Side-chain changes in a minibinder against a phage tail protein

An exposed strand edge beside a helix poses a double chemical problem: a binder has to satisfy backbone hydrogen-bonding groups along the strand while covering a nonpolar patch bordered by charged side chains. Here that site lay on a phage tail protein from Bacillota, and the binder was a 63-residue minibinder. All structures were predicted, and every binding outcome was inferred from them rather than measured.

Target sequence: MAIAGFNGSVKIGAATTVSDIENWSLDIEAETLESNPFDGNGWRSAVAGIKGWSGSFEGTWKVSADTTGQKALQDALLAGTTLELRFYTNVTNYYSGTAYLTSMNVETPADDLVRITFDFQGTGALAYT

Starting binder: SILVSDESFDRLVVEGRAEMRERFRRSGRPASRVFELRSVAGVRHTLTFRVYEDGSVSQTLRA

Co-folded model of the target and the binder:
């Protein structure tokens, strides 16, 4: 299941909005494991397996100015540490969880603003508030 | 692999992007360069610089 946010925000924790983020995408996956008991009469049976979440968010590059937001994300990627991320769908509601930053891409188009994209991989539960 | 701190990472980014611009100026063709990094925390990364046919430049830092 994929969820995209075009008009929301991304925060580190409760208080720190990551500057100039324009969209986010959150993929939520659930594995199923096959269980086929002999008395299942030939029908396929399954149980829930491991759940995961990952995704990306992007916007205008502000690493040098946004020291608590974009710079902190770059620092966490380089250090291999986790952050609490919040993906707001409106001013009140959000998905949240602990994540690693897995990739950062900075692109300089010839005639447009400098773009930055962060990819993340969740570790542990994803909550909805 | 190259050991990086905040300051040396910033310098590498400046140098890598400059290399891409210079290679494009000389040839007019796409180019790329990959660095293998190690942060002061011991975490390994790849840092890839690219220049595209339109002269735009990118860098990608991947864990």
């Amino acid at each position: 299941m994929a969820i995209a946010g075009f008009n929301g925000s991304v925060k580190i924790g409760a208080a720190t909005t990551v500057s100039d983020i324009e969209n986010w995408s959150l993929d939520i996956e659930a594995e199923t494991l096959e269980s086929n008991p002999f008395d299942g009469n030939g029908w396929r049976s399954a149980v829930a397996g491991i759940k995961g979440w990952s995704g990306s968010f992007e916007g205008t590059w502000k690493v040098s100015a946004d020291t608590t937001g974009q710079k902190a994300l770059q620092d966490a990627l380089l250090a291999g540490t986790t952050l609490e991320l919040r993906f707001y769908t409106n001013v009140t509601n959000y998905y949240s969880g602990t994540a690693y930053l897995t990739s950062m891409n900075v692109e300089t188009p010839a005639d447009d603003l400098v773009r930055i994209t962060f990819d993340f991989q969740g570790t542990g539960a994803l909550a909805y508030t | 692999s190259i050991l990086v701190s905040d300051e040396s990472f910033d310098r590498l980014v400046v140098e890598g992007r400059a290399e891409m611009r210079e290679r494009f100026r000389r040839s007019g063709r796409p180019a790329s360069r990959v660095f293998e990094l190690r942060s002061v925390a011991g975490v390994r990364h790849t840092l890839t610089f690219r220049v595209y046919e339109d002269g735009s430049v990118s860098q990608t830092l991947r864990a």

In the starting model, the binder's fourth strand and tail paired with the target strand running from Thr102 to Thr108. The binder's first helix and its second and third strands met the target helix spanning Lys71 to Ala79.

The D6P mutation boosted predicted affinity for the target, and this mutant became the running best. In the binder's first helix, Asp6 had formed a salt bridge with target Lys71 but also sat near the like charge of target Asp75. Pro6 rested against Asp75 instead, while binder Asp10 took over the salt bridge and hydrogen-bonded to target Gln74. Binder Arg17 lost its hydrogen bond to target Thr108. The gain probably came from removing repulsion while still giving Lys71 a partner.

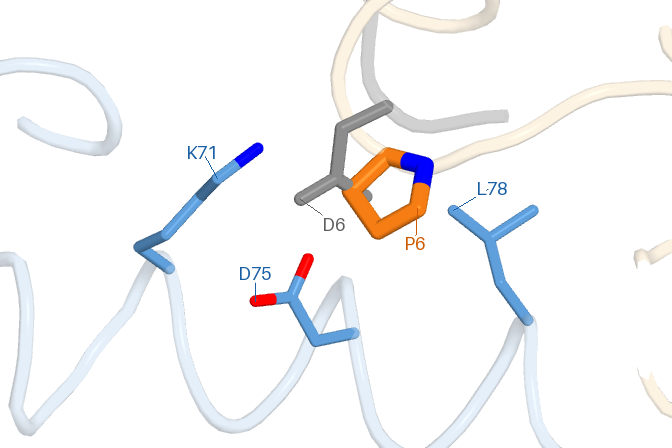
D6P beside target Lys71, Asp75 and Leu78, with the old side chain in gray, the new one in orange and target residues in blue. Only one of the repeated predictions is pictured each time, with dashes for its possible hydrogen bonds; only those that persist from model to model count as bonds in the text.

What the L61F variant did to predicted binding, relative to the running best, was reduce it sharply. Binder Leu61, on the fourth strand, lay against target Leu77, Leu78 and Met104 and paired with the Met104 backbone. Phenylalanine kept these contacts, but binder His45 lost its packing against Leu77, and binder Pro6 and Ser39 picked up contact with Leu78. The larger ring may have distorted a close fit, though the contacts hardly explain so large a loss.

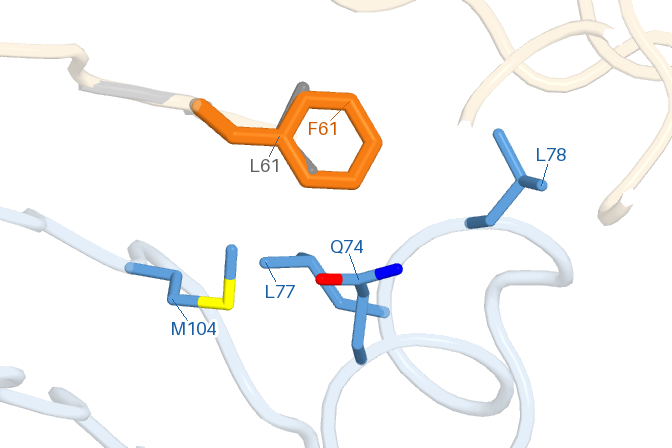
L61F with target Gln74, Leu77, Leu78 and Met104.

The V43L change seemed to hurt modelled binding badly. Val43, on the binder's third strand, had covered target Ala79 and Gly80 at the end of the helix. The mutant could not be placed reliably on the target, so its contacts are unknown. Such small target residues let the chains approach closely, perhaps leaving no room for a longer side chain.

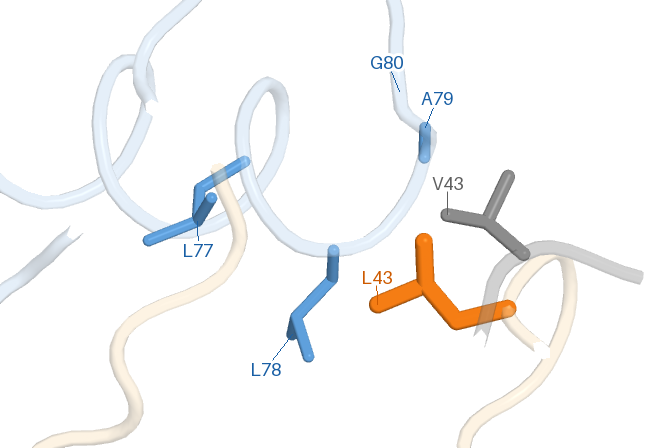
V43L overlaid on the earlier design's pose, near target Leu77, Leu78, Ala79 and Gly80.

Introducing S56L and L61K into the binder greatly decreased its predicted affinity. On the fourth strand, Ser56 had touched target Pro109 and Leu61 had filled the nonpolar patch. No dependable arrangement emerged for the mutant. Burying a lysine charge there is a plausible cause, but the two changes were not separated.

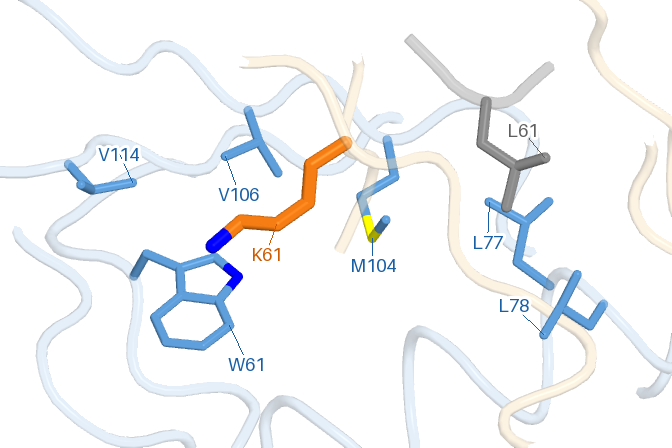
L61K overlaid on the earlier design's pose, among target Leu77, Leu78, Met104 and Val106.

The R62K mutation spared predicted affinity without improving it, and was not kept. Arginine and lysine at this fourth-strand position both only grazed target Thr102 and Ser103, so an exchange that preserved the charge presumably had little to disturb.

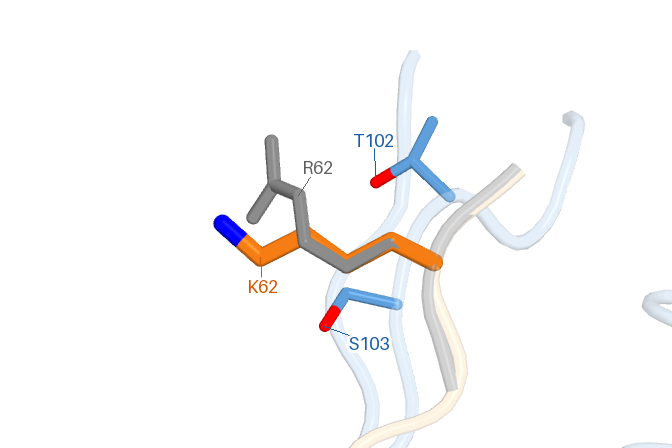
R62K beside target Thr102 and Ser103.

The effect of the S39M variant on computed binding was a steep reduction. Ser39, on the binder's second strand, had hydrogen-bonded to the backbone of target Leu78. The mutant had no trustworthy docked position. Methionine lacks the hydroxyl and needs much more space, and either difference could have mattered so near the target backbone.

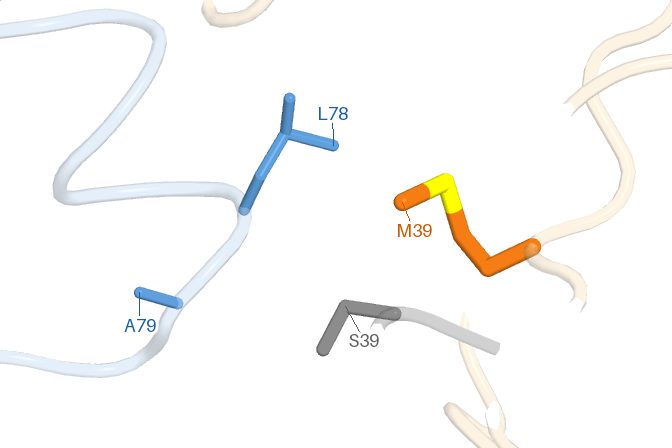
S39M overlaid on the earlier design's pose, next to target Leu78 and Ala79.

The combined F9M, D10N and R62V changes appeared to hurt predicted binding severely. In the binder's first helix, Phe9 had lain across target Gln74, Leu78 and Met104, whereas Met9 only brushed Leu78. Asn10 kept neither the salt bridge to target Lys71 nor the hydrogen bond to Gln74. Binder position 62 remained peripheral, and binder Arg17 regained its bond to target Thr108. The lost helix contacts are the likeliest explanation, although no single change can be blamed.

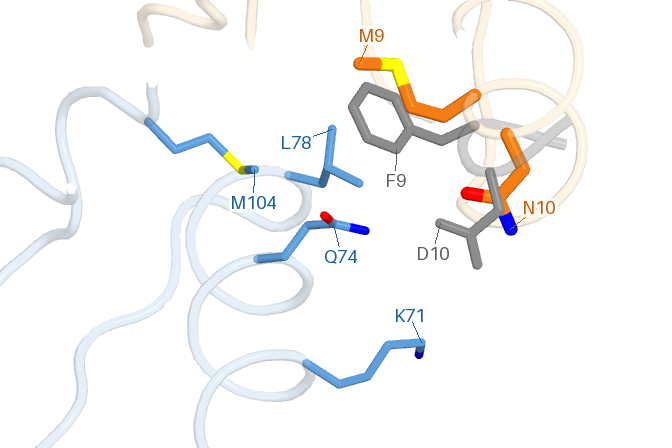
F9M and D10N with target Lys71, Gln74, Leu78 and Met104.

Introducing Y52R and Q59H increased the binder's predicted affinity, and both joined D6P in the running best. On the third strand, Tyr52 had scarcely reached target Glu107, but Arg52 formed a salt bridge with it. On the fourth, His59 preserved glutamine's backbone pairing and packing with target Val106. The hydrogen bond from binder Arg17 to target Thr108 also returned. The new charge pair is an appealing explanation, but neither change was tested alone.

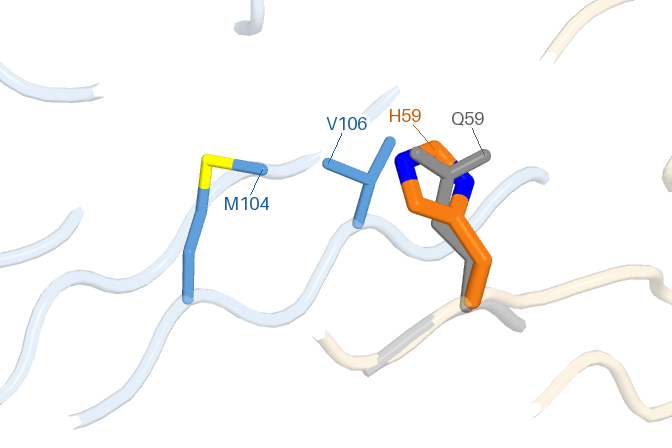
Q59H beside target Met104 and Val106.

The P6V, F9Y and S58Y mutations together compromised predicted affinity. In the binder helix, Val6 made only glancing contact, as Pro6 did by this stage, and Tyr9 kept the ring against target Gln74 and Leu78. On the fourth strand, Tyr58 met target Glu107 as serine had. The clearest loss was the salt bridge between binder Asp10 and target Lys71, which may account for the decline.

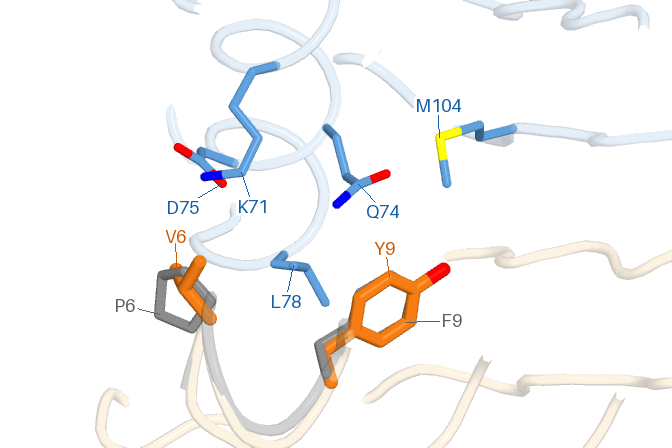
F9Y and P6V with target Lys71, Gln74, Asp75, Leu78 and Met104.

What the variant carrying S58I and R62H did to modelled binding was reduce it greatly. On the binder's fourth strand, Ser58 had rested against target Glu107, while Arg62 had skimmed target Thr102 and Ser103. The mutant's placement was too uncertain to assign contacts. A bulky nonpolar group may suit that glutamate poorly, but the cause remained unresolved.

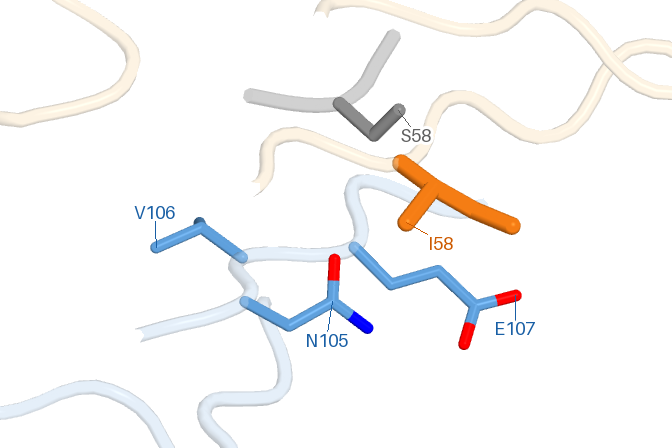
S58I with target Asn105, Val106 and Glu107.

The S58R, L61I and A63V changes seemed to do heavy damage to predicted binding. These binder positions had contacted target Glu107, the patch around Met104, and Thr102, respectively, and no reliable complex was obtained afterwards. Although arginine could in principle pair with glutamate, and isoleucine is about as nonpolar as leucine, those matches did not suffice in this combination.

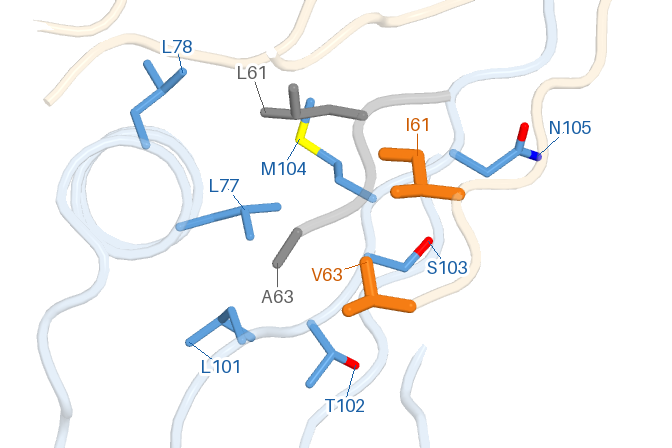
L61I and A63V overlaid on the earlier design's pose, near target Leu77, Leu78, Thr102 and Met104.

Introducing H45I, H59T and T60L left predicted affinity essentially unchanged, so the running best stood. On the binder's third strand, His45 had packed against target Leu77 and Leu78 and hydrogen-bonded to their backbone; Ile45 kept only the Leu78 packing. Binder Thr59 held the backbone pairing with target Val106 but lost the packing, and binder Leu60 replaced a hydrogen bond to target Asn105 with packing. Contacts elsewhere shifted both ways, so gains and losses may have cancelled.

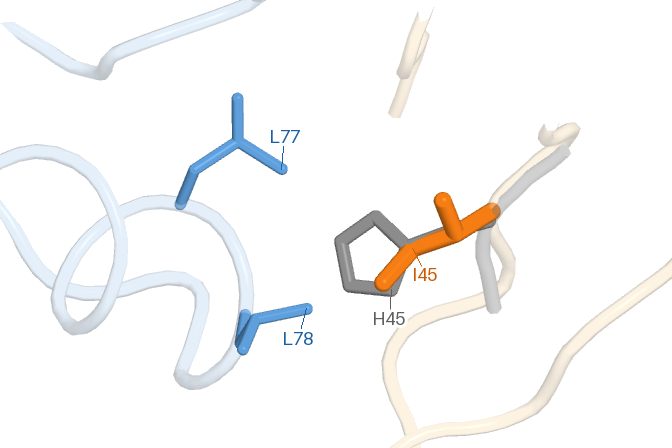
H45I beside target Leu77 and Leu78.

The A41E mutation severely compromised computed affinity. Ala41, in a binder loop, had only lightly touched target Ala79, yet the glutamate mutant could not be docked with any certainty. Even a marginal contact can apparently be a poor place for a long, charged side chain.

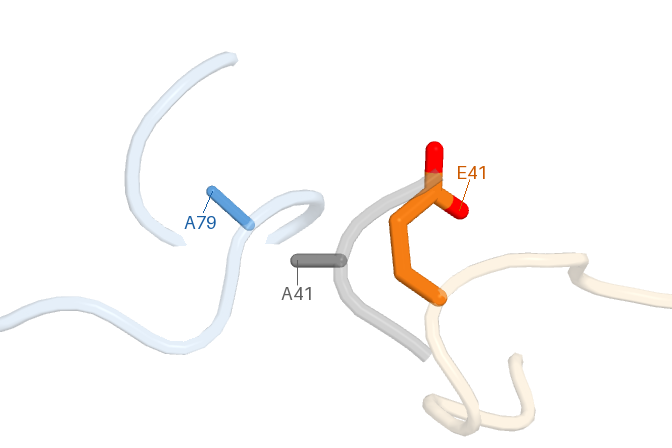
A41E next to target Ala79.

For the L61R variant, the predicted effect on binding was a large reduction. Binder Leu61 had nestled among target Leu77, Leu78 and Met104, and arginine gave no credible bound arrangement. Taken with the phenylalanine result, this suggests that the patch demanded a particular size as well as nonpolar character.

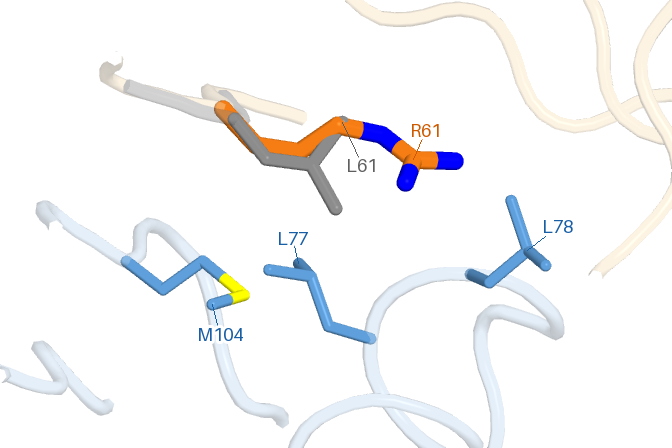
L61R with target Leu77, Leu78 and Met104.

The R17K change seemed to help predicted binding, and it was carried forward. Arg17, in the binder's first helix, had hydrogen-bonded to target Thr108, whereas Lys17 hardly reached it. The contacts do not explain the gain, though that bond had come and gone in earlier mutants and was apparently dispensable.

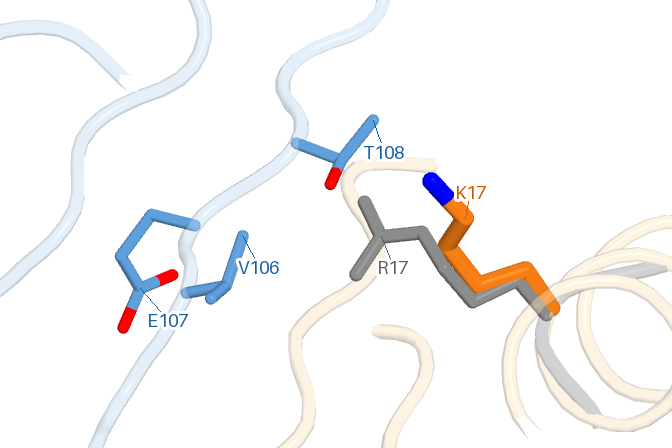
R17K near target Val106, Glu107 and Thr108.

Introducing S32E, H45L and V57I increased expected affinity, giving a new running best. Binder position 32, on the second strand, had no consistent target contact before or after. Binder Leu45 gave up a hydrogen bond to the target Leu77 backbone but, unlike the earlier isoleucine, covered both Leu77 and Leu78. Binder Ile57 retained backbone pairing with target Thr108. Binder Arg62 settled against target Ser103, while binder Val43 and Ala63 lost packing with target Gly80 and Thr102, respectively. A better nonpolar fit at position 45 is plausible, but was not isolated.

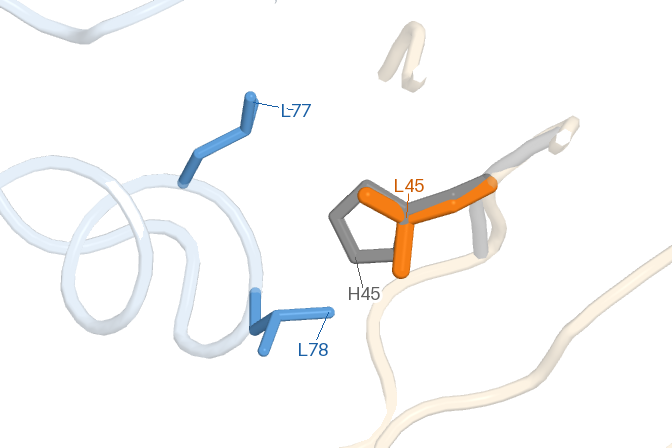
H45L beside target Leu77 and Leu78.

This last mutant was the best overall, carrying D6P, R17K, S32E, H45L, Y52R, V57I and Q59H. Its interface was modelled with confidence, and its predicted binding was far better than that of the starting design.

Final binder: SILVSPESFDRLVVEGKAEMRERFRRSGRPAERVFELRSVAGVRLTLTFRVREDGSISHTLRA

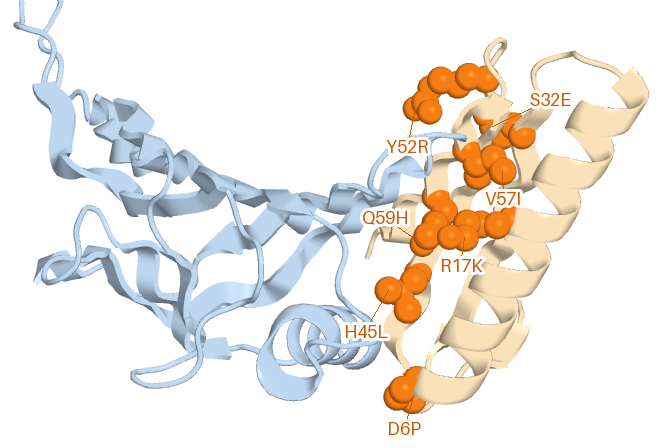
The whole final complex, with the target in pale blue, the binder in pale orange and side chains that differ from the start as orange spheres.

The predictions favor a binder that pairs its backbone with target Thr102, Met104, Val106 and Thr108, through binder positions 63, 61, 59 and 57, and covers the patch formed by target Leu77, Leu78 and Met104. Leucine was preferred at binder position 61, supported in the best design by Phe9 and Leu45. At the end of the target helix, the models favor small binder residues: a serine hydroxyl at 39, alanine at 41 and valine at 43.

Around the rim, they favor uncharged proline at binder position 6 near target Asp75 and, on evidence from combined changes, an acid at 10 for target Lys71 and arginine at 52 for target Glu107. Lysine was preferred to arginine at binder position 17 for no evident reason. The predictions argue against a positive charge or an aromatic ring at binder position 61, longer side chains at 39, 41 and 43, and changes that pull the binder's first helix out of contact with target Lys71 and Gln74.